Nanobody variants against a PqqD family protein

The nanobody covers a strand, adjoining loops and nearby helices of its target, a PqqD family protein from an Oscillospiraceae bacterium. All structures and outcomes here come from computational models, and none has been checked by experiment.

Target sequence (possibly a single domain): MMKGKKMKIKDGFVKCKIGEKYLVVTTGELGKTNNIMIELNETSSDIWDGVAAGLSTTEIAAKLCEKYAISAEKAQADTDKIIGNMKDAGIFE

Starting nanobody: QVQLVESGGGLVQPGRSLRLSCAASGYTISDSSLAWYRQAPGKQRELVASIYSESMYIYADSVKGRFTISRDNGKNTVYLQMNSLKPEDTAVYYCNVAYYDYWGQGTQVTVSS

A model of the two together, with the target as the first chain:
Amino acid sequence: MMKGKKMKIKDGFVKCKIGEKYLVVTTGELGKTNNIMIELNETSSDIWDGVAAGLSTTEIAAKLCEKYAISAEKAQADTDKIIGNMKDAGIFE
Amino acid sequence: QVQLVESGGGLVQPGRSLRLSCAASGYTISDSSLAWYRQAPGKQRELVASIYSESMYIYADSVKGRFTISRDNGKNTVYLQMNSLKPEDTAVYYCNVAYYDYWGQGTQVTVSS
């Protein structure tokens, strides 16, 4: 967990589903400085949604474990990896 | 010792396609964040596309729908498929491994009549 601060996705990302893919585009002030499109698979979209709803990584992992019928250890590892990728990509404030 | 070698550039007419390759040696790309950047004369190097494992892909708005980043872990190679090329895509294209600041030498793409 980030020290003293929740994981907060920058304002200006808008996510939609097109076919089997989830796409995130930048809008508003964010779009002026980061004019990008992000493509997420279903699992990454679920994790994105959990972070946007203010869930902890443990809560997100629990939801993945139930939805995908995977072990708790794998769900936590996948969650941590994807959140790490979001951090590295500059998605969080 | 890590090497990234870009290839597949060339001179093409507008509307045509190219596929760039970046072969890695001394480094295994399967768990890495990989990116293609480009730099046109007189401009700053800019992000074109990134891949973060199989779960997240990022594209510059100027190339969305036209370019696709992918990788083949068995060949330790990352690709950039560039469709519907435009003159403004003219640049030197560089492959990069984000965490380690490893860069290739670049491959020139020129889109001109």

Numbering is sequential along each chain, not by an antibody scheme. Replacements are always in the binder, and each variant is compared with the working design, the best so far.

Initially, binder S55, Y57, Y59 (CDR2) and D61 (framework) form backbone hydrogen bonds with target N41, E39, M37 and N35, respectively. Binder M56 lies against target I38, L40, N85, M86 and I91, while binder Y52 and Y99 meet a target helix.

1. Y52→R with Y57→F, both in CDR2, is expected to hurt badly. Y52 rests on target N85 and A89, whereas the flexible, charged arginine keeps only N85. F57 retains the backbone bond to target E39. Binder S55 gains a hydrogen bond to target N41 but leaves I82, and binder M56 leaves target I91.

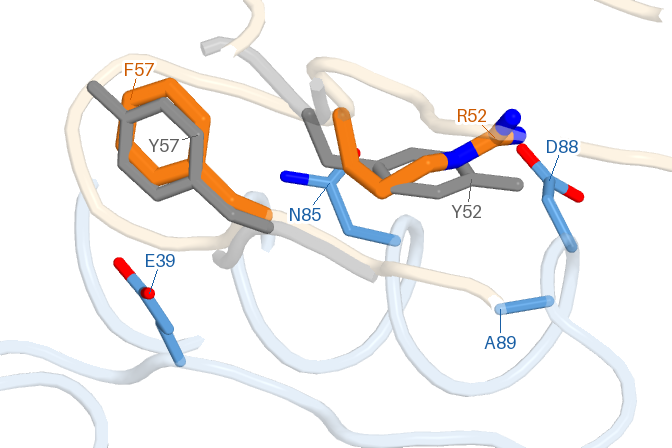
Y52→R and Y57→F near target E39, N85, D88 and A89, with old side chains gray, new ones orange and target residues blue, as in all close-ups. Dashes in these pictures mark polar contacts in a single prediction; the text counts only contacts that most of the models share.

2. Removing two CDR2 hydroxyls, through Y52→F and Y59→F, is expected to hurt. Both rings keep their contacts, with F52 adding target D88 and F59 adding target E39. The I82 and I91 contacts disappear again, which may offset these gains.

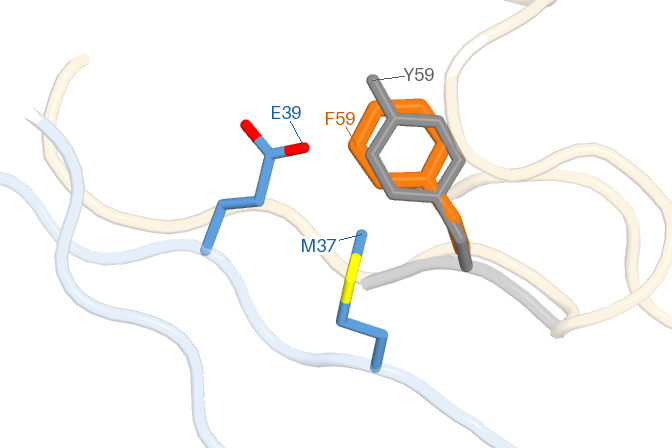
Y59→F beside target M37 and E39.

3. I58→A with Y59→F in CDR2 is also expected to hurt. I58 packs against target I36 and I38, while alanine only grazes the strand, probably leaving hydrophobic surface uncovered. F59 keeps its backbone bond to target M37 but loses the packing there. New hydrogen bonds to target N85 and D88 accompany the loss of I82 and I91.

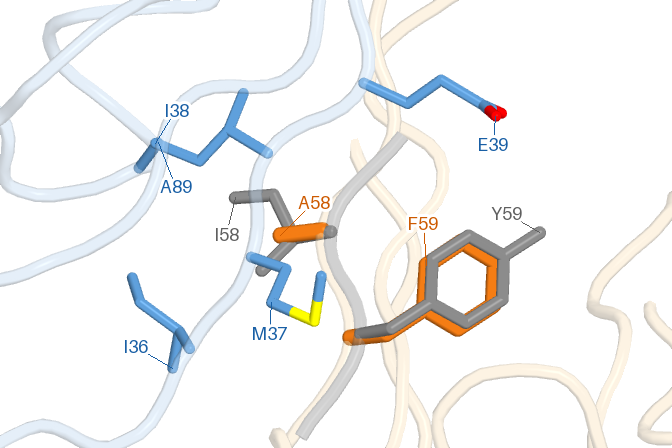
I58→A and Y59→F along target I36 to E39.

4. Pairing Y57→F with the CDR3 replacement Y99→L is expected to hurt. F57 adds packing on target E39, but leucine cannot reproduce the Y99 hydrogen bond to target D88 and makes no stable contact. The I82 and I91 contacts are also lost.

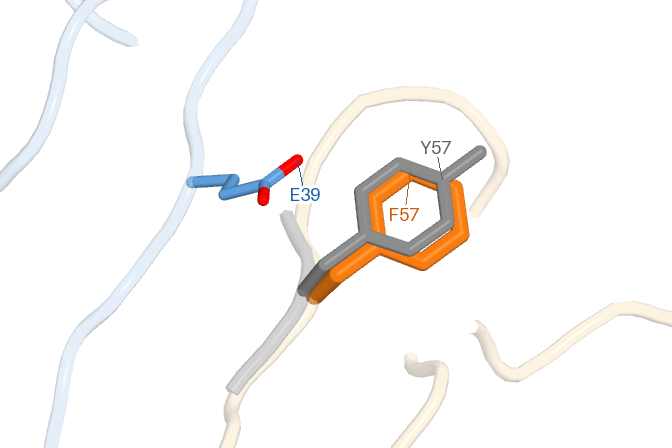
Y57→F beside target E39.

5. Y52→N and S55→R in CDR2 are together expected to hurt severely. The model cannot place this variant reliably, so any explanation is tentative. Asparagine removes the ring on target N85 and A89, and arginine may crowd the space that serine occupies among target N41, S44 and I82.

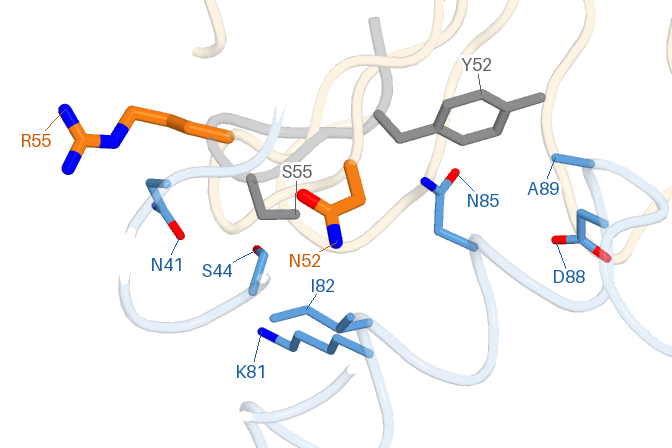
Y52→N and S55→R near target N41, S44, I82, N85 and A89.

6. The CDR2 pair S53→F and Y59→V is expected to hurt greatly. S53 only brushes target K81 and N85, while Y59 lies on target M37. The variant's placement is too uncertain to show whether the added bulk or the lost ring matters more.

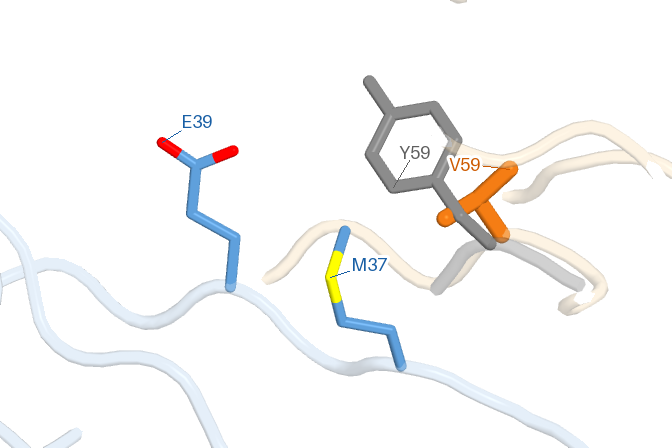
Y59→V near target M37 and E39.

7. With S55→L and I58→M, the changes are expected to hurt substantially. M58 retains target I36 and I38 and also reaches A89. L55 keeps target S44 and I82 but loses the backbone bond to N41, suggesting that its bulk disturbs the pairing of the chains. Binder M56 also leaves target I91.

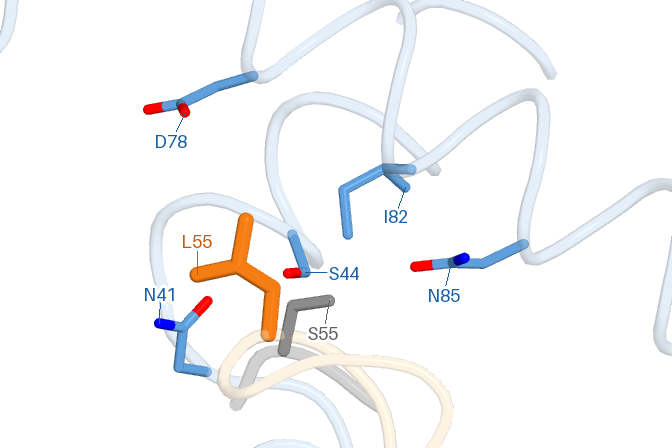
S55→L among target N41, S44, I82 and N85.

8. S33→Y in CDR1, combined with Y52→G, is expected to hurt badly. S33 makes only marginal contact with target N85, and glycine removes the whole side chain covering N85 and A89. No dependable pose emerges, so nothing indicates that the new tyrosine can stand in for the old.

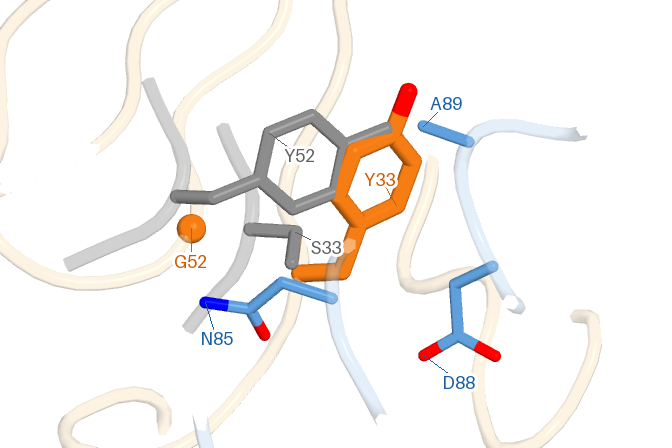
S33→Y and Y52→G near target N85, D88 and A89.

9. S53→D with Y57→F is expected to help, and both replacements enter the working design. Aspartate turns a glancing contact into a hydrogen bond with target N85, whose amide can donate to a carboxylate. F57 packs on target E39 and keeps its backbone bond. The I82 and I91 contacts survive. Neither replacement is tried alone, so the credit belongs to the pair.

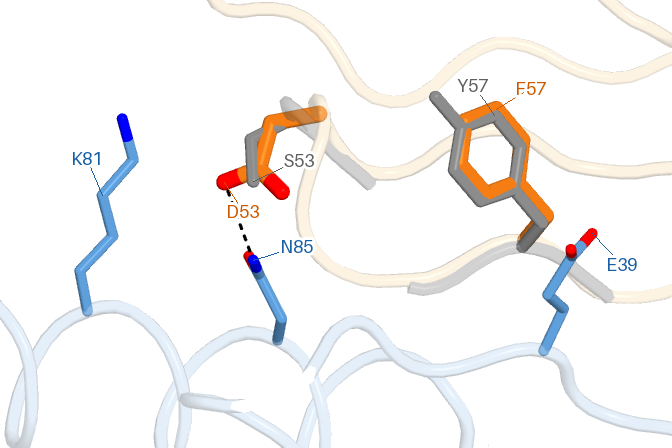
S53→D and Y57→F near target E39, K81 and N85.

10. S55→V with Y99→L is expected to hurt heavily. The branched valine keeps the hydrogen bonds to target N41 and S44, but packs on N41 instead of I82. L99 gives up the hydrogen bond to target D88, offering that acid only a nonpolar side chain.

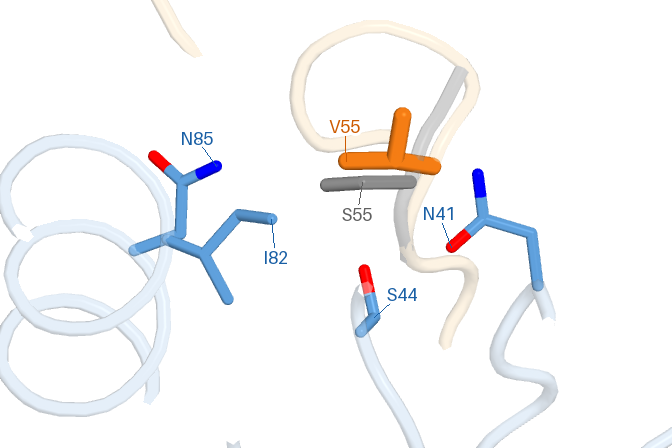
S55→V among target N41, S44, I82 and N85.

11. Replacing two rings, through Y52→L and F57→K, is expected to hurt severely. L52 keeps target N85 but not A89, perhaps because it lacks the ring's reach. K57 preserves the contacts with target E39 but forms no salt bridge, despite its opposite charge.

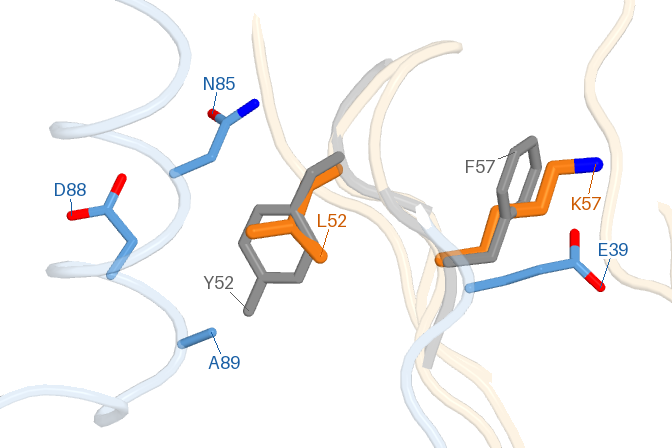
Y52→L and F57→K near target E39, N85, D88 and A89.

12. Y52→F together with Y99→L is expected to hurt greatly. F52 covers target N85, D88 and A89, while L99 hardly reaches D88. The missing hydrogen bond to that acid is a plausible cost, although the lost Y52 hydroxyl may contribute too.

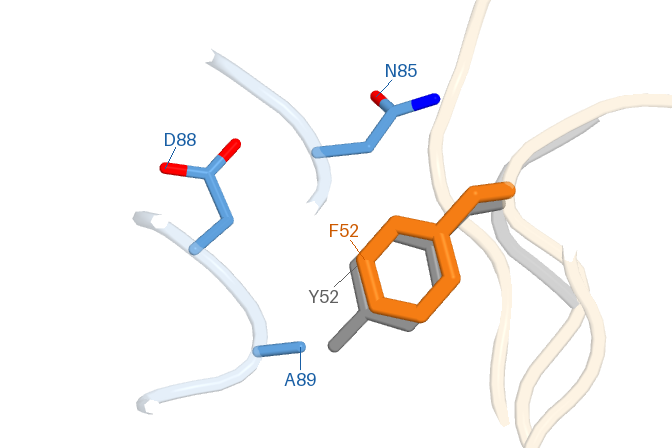
Y52→F against target N85, D88 and A89.

13. S55→P and Y59→E are expected to hurt badly. The original residues form backbone bonds to target N41 and M37, and the variant has no reliable placement. Proline lacks a backbone NH and restricts the chain's shape, so it may disrupt this pairing.

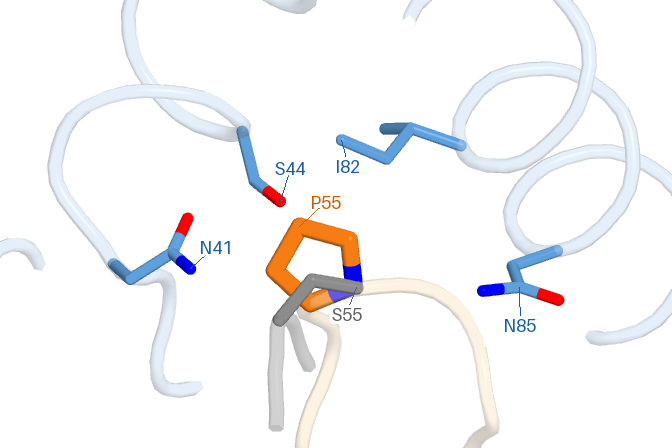
S55→P, overlaid on the working design's pose, near target N41, S44, I82 and N85.

14. Combining F57→D with Y99→V is expected to hurt substantially. D57 keeps the backbone bond to target E39 but trades packing for a nearby like charge. V99 makes no lasting contact with target D88. Both changes probably suit these acids poorly, and a new bond from binder S55 to target N85 does not compensate.

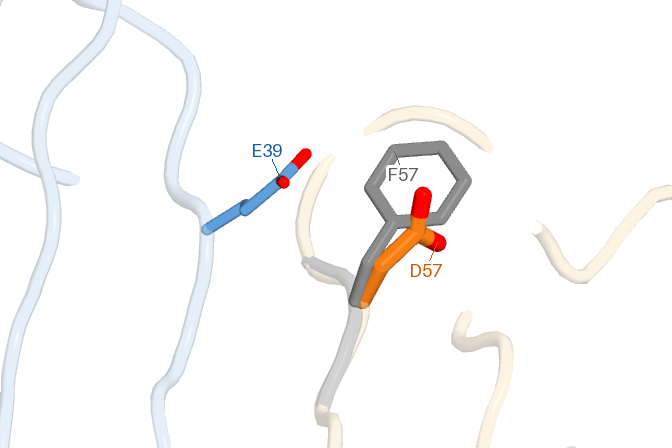
F57→D beside target E39.

15. D53→Q with F57→E is expected to hurt. Q53 keeps the hydrogen bond to target N85 and adds packing on K81, and further hydrogen bonds appear elsewhere. However, E57 puts a negative charge beside target E39, and repulsion may outweigh those gains.

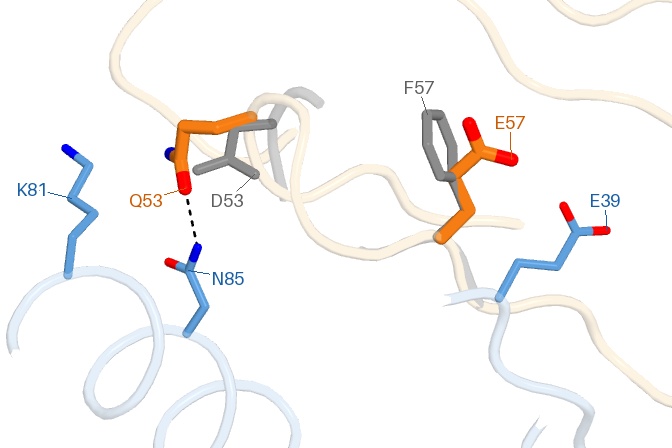
D53→Q and F57→E near target E39, K81 and N85.

16. The pair Y52→F and F57→L is expected to hurt. F52 adds target D88, and L57 keeps both contacts with target E39. The only loss is between binder M56 and target I91, so the contacts explain little.

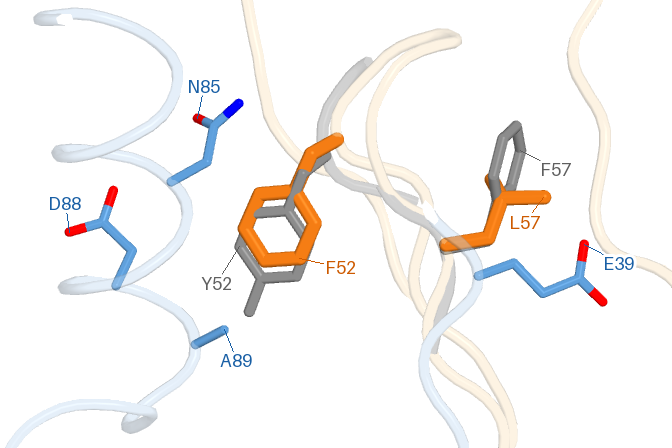
Y52→F and F57→L near target E39, N85, D88 and A89.

17. D53→Y and F57→H are likewise expected to hurt. Y53 leans on target K81 but gives up the hydrogen bond to N85, and H57 retains only the backbone bond to target E39. These losses may outweigh a new bond from binder E54 to target N41.

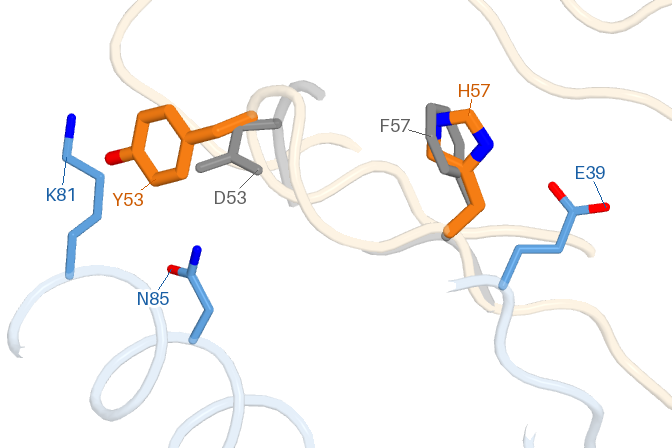
D53→Y and F57→H near target E39, K81 and N85.

18. A98→V with Y99→K, both in CDR3, is expected to help, and the working design takes up both. Lysine still packs on target D88 and exchanges the tyrosine's hydrogen bond for a salt bridge. V98 just brushes D88, where alanine made no stable contact. Charge pairing is a likely benefit, although the two effects are not separated.

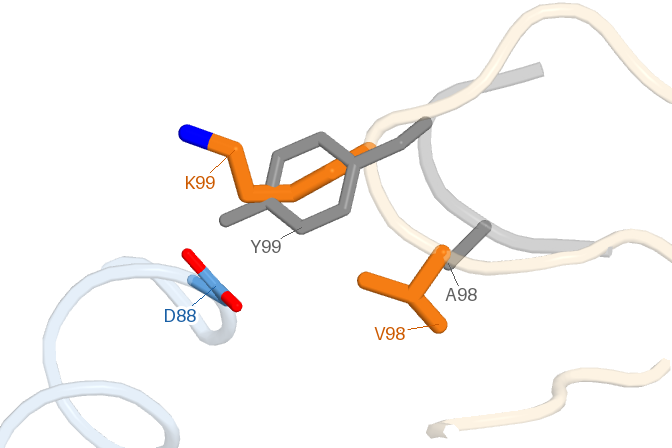
A98→V and Y99→K beside target D88.

19. S55→N with Y59→K is expected to hurt. N55 keeps the serine's contacts and adds a hydrogen bond to target N41, while K59 preserves the backbone bond to target M37. Binder D53, however, loses its bond to target N85, which may explain the decline.

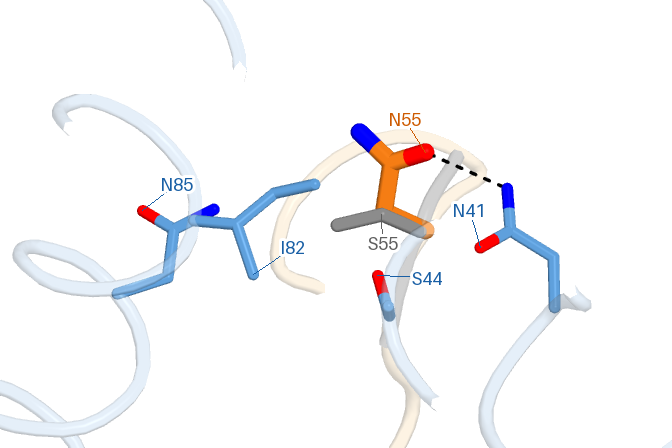
S55→N among target N41, S44, I82 and N85.

The best design overall is variant 18, which carries S53→D, Y57→F, A98→V and Y99→K. It is predicted to be far better than the start, and its interface is modelled with confidence.

Final nanobody: QVQLVESGGGLVQPGRSLRLSCAASGYTISDSSLAWYRQAPGKQRELVASIYDESMFIYADSVKGRFTISRDNGKNTVYLQMNSLKPEDTAVYYCNVVKYDYWGQGTQVTVSS

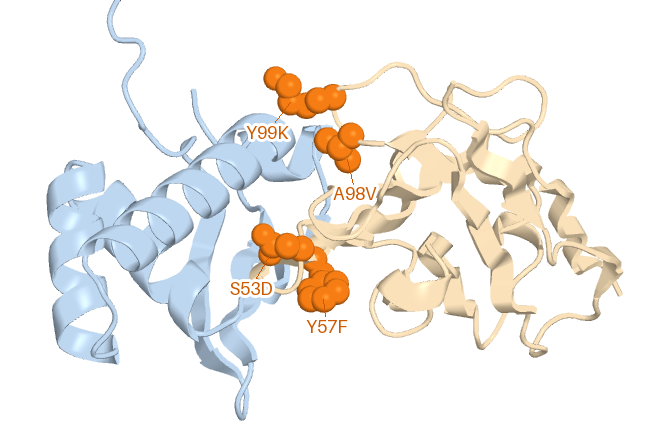
The final complex, with the target pale blue, the binder pale orange and side chains that differ from the start as orange spheres.

The predictions favor a binder that pairs its backbone with target N35, M37, E39 and N41, and covers the hydrophobic I36, I38, L40 and I91 with binder I58 and M56. They favor a small serine at binder position 55, near target S44 and I82, and phenylalanine at 57, beside target E39. On the helix, they favor binder Y52 over target N85 and A89, aspartate at 53 to bond with N85, and lysine at 99, alongside V98, to pair with target D88.

The choices to avoid appear to be acids at binder position 57, aliphatic residues at 99, larger residues or proline at 55, alanine at 58, and replacing Y52 or Y59. Because all replacements come in pairs, these preferences for single positions remain inferences.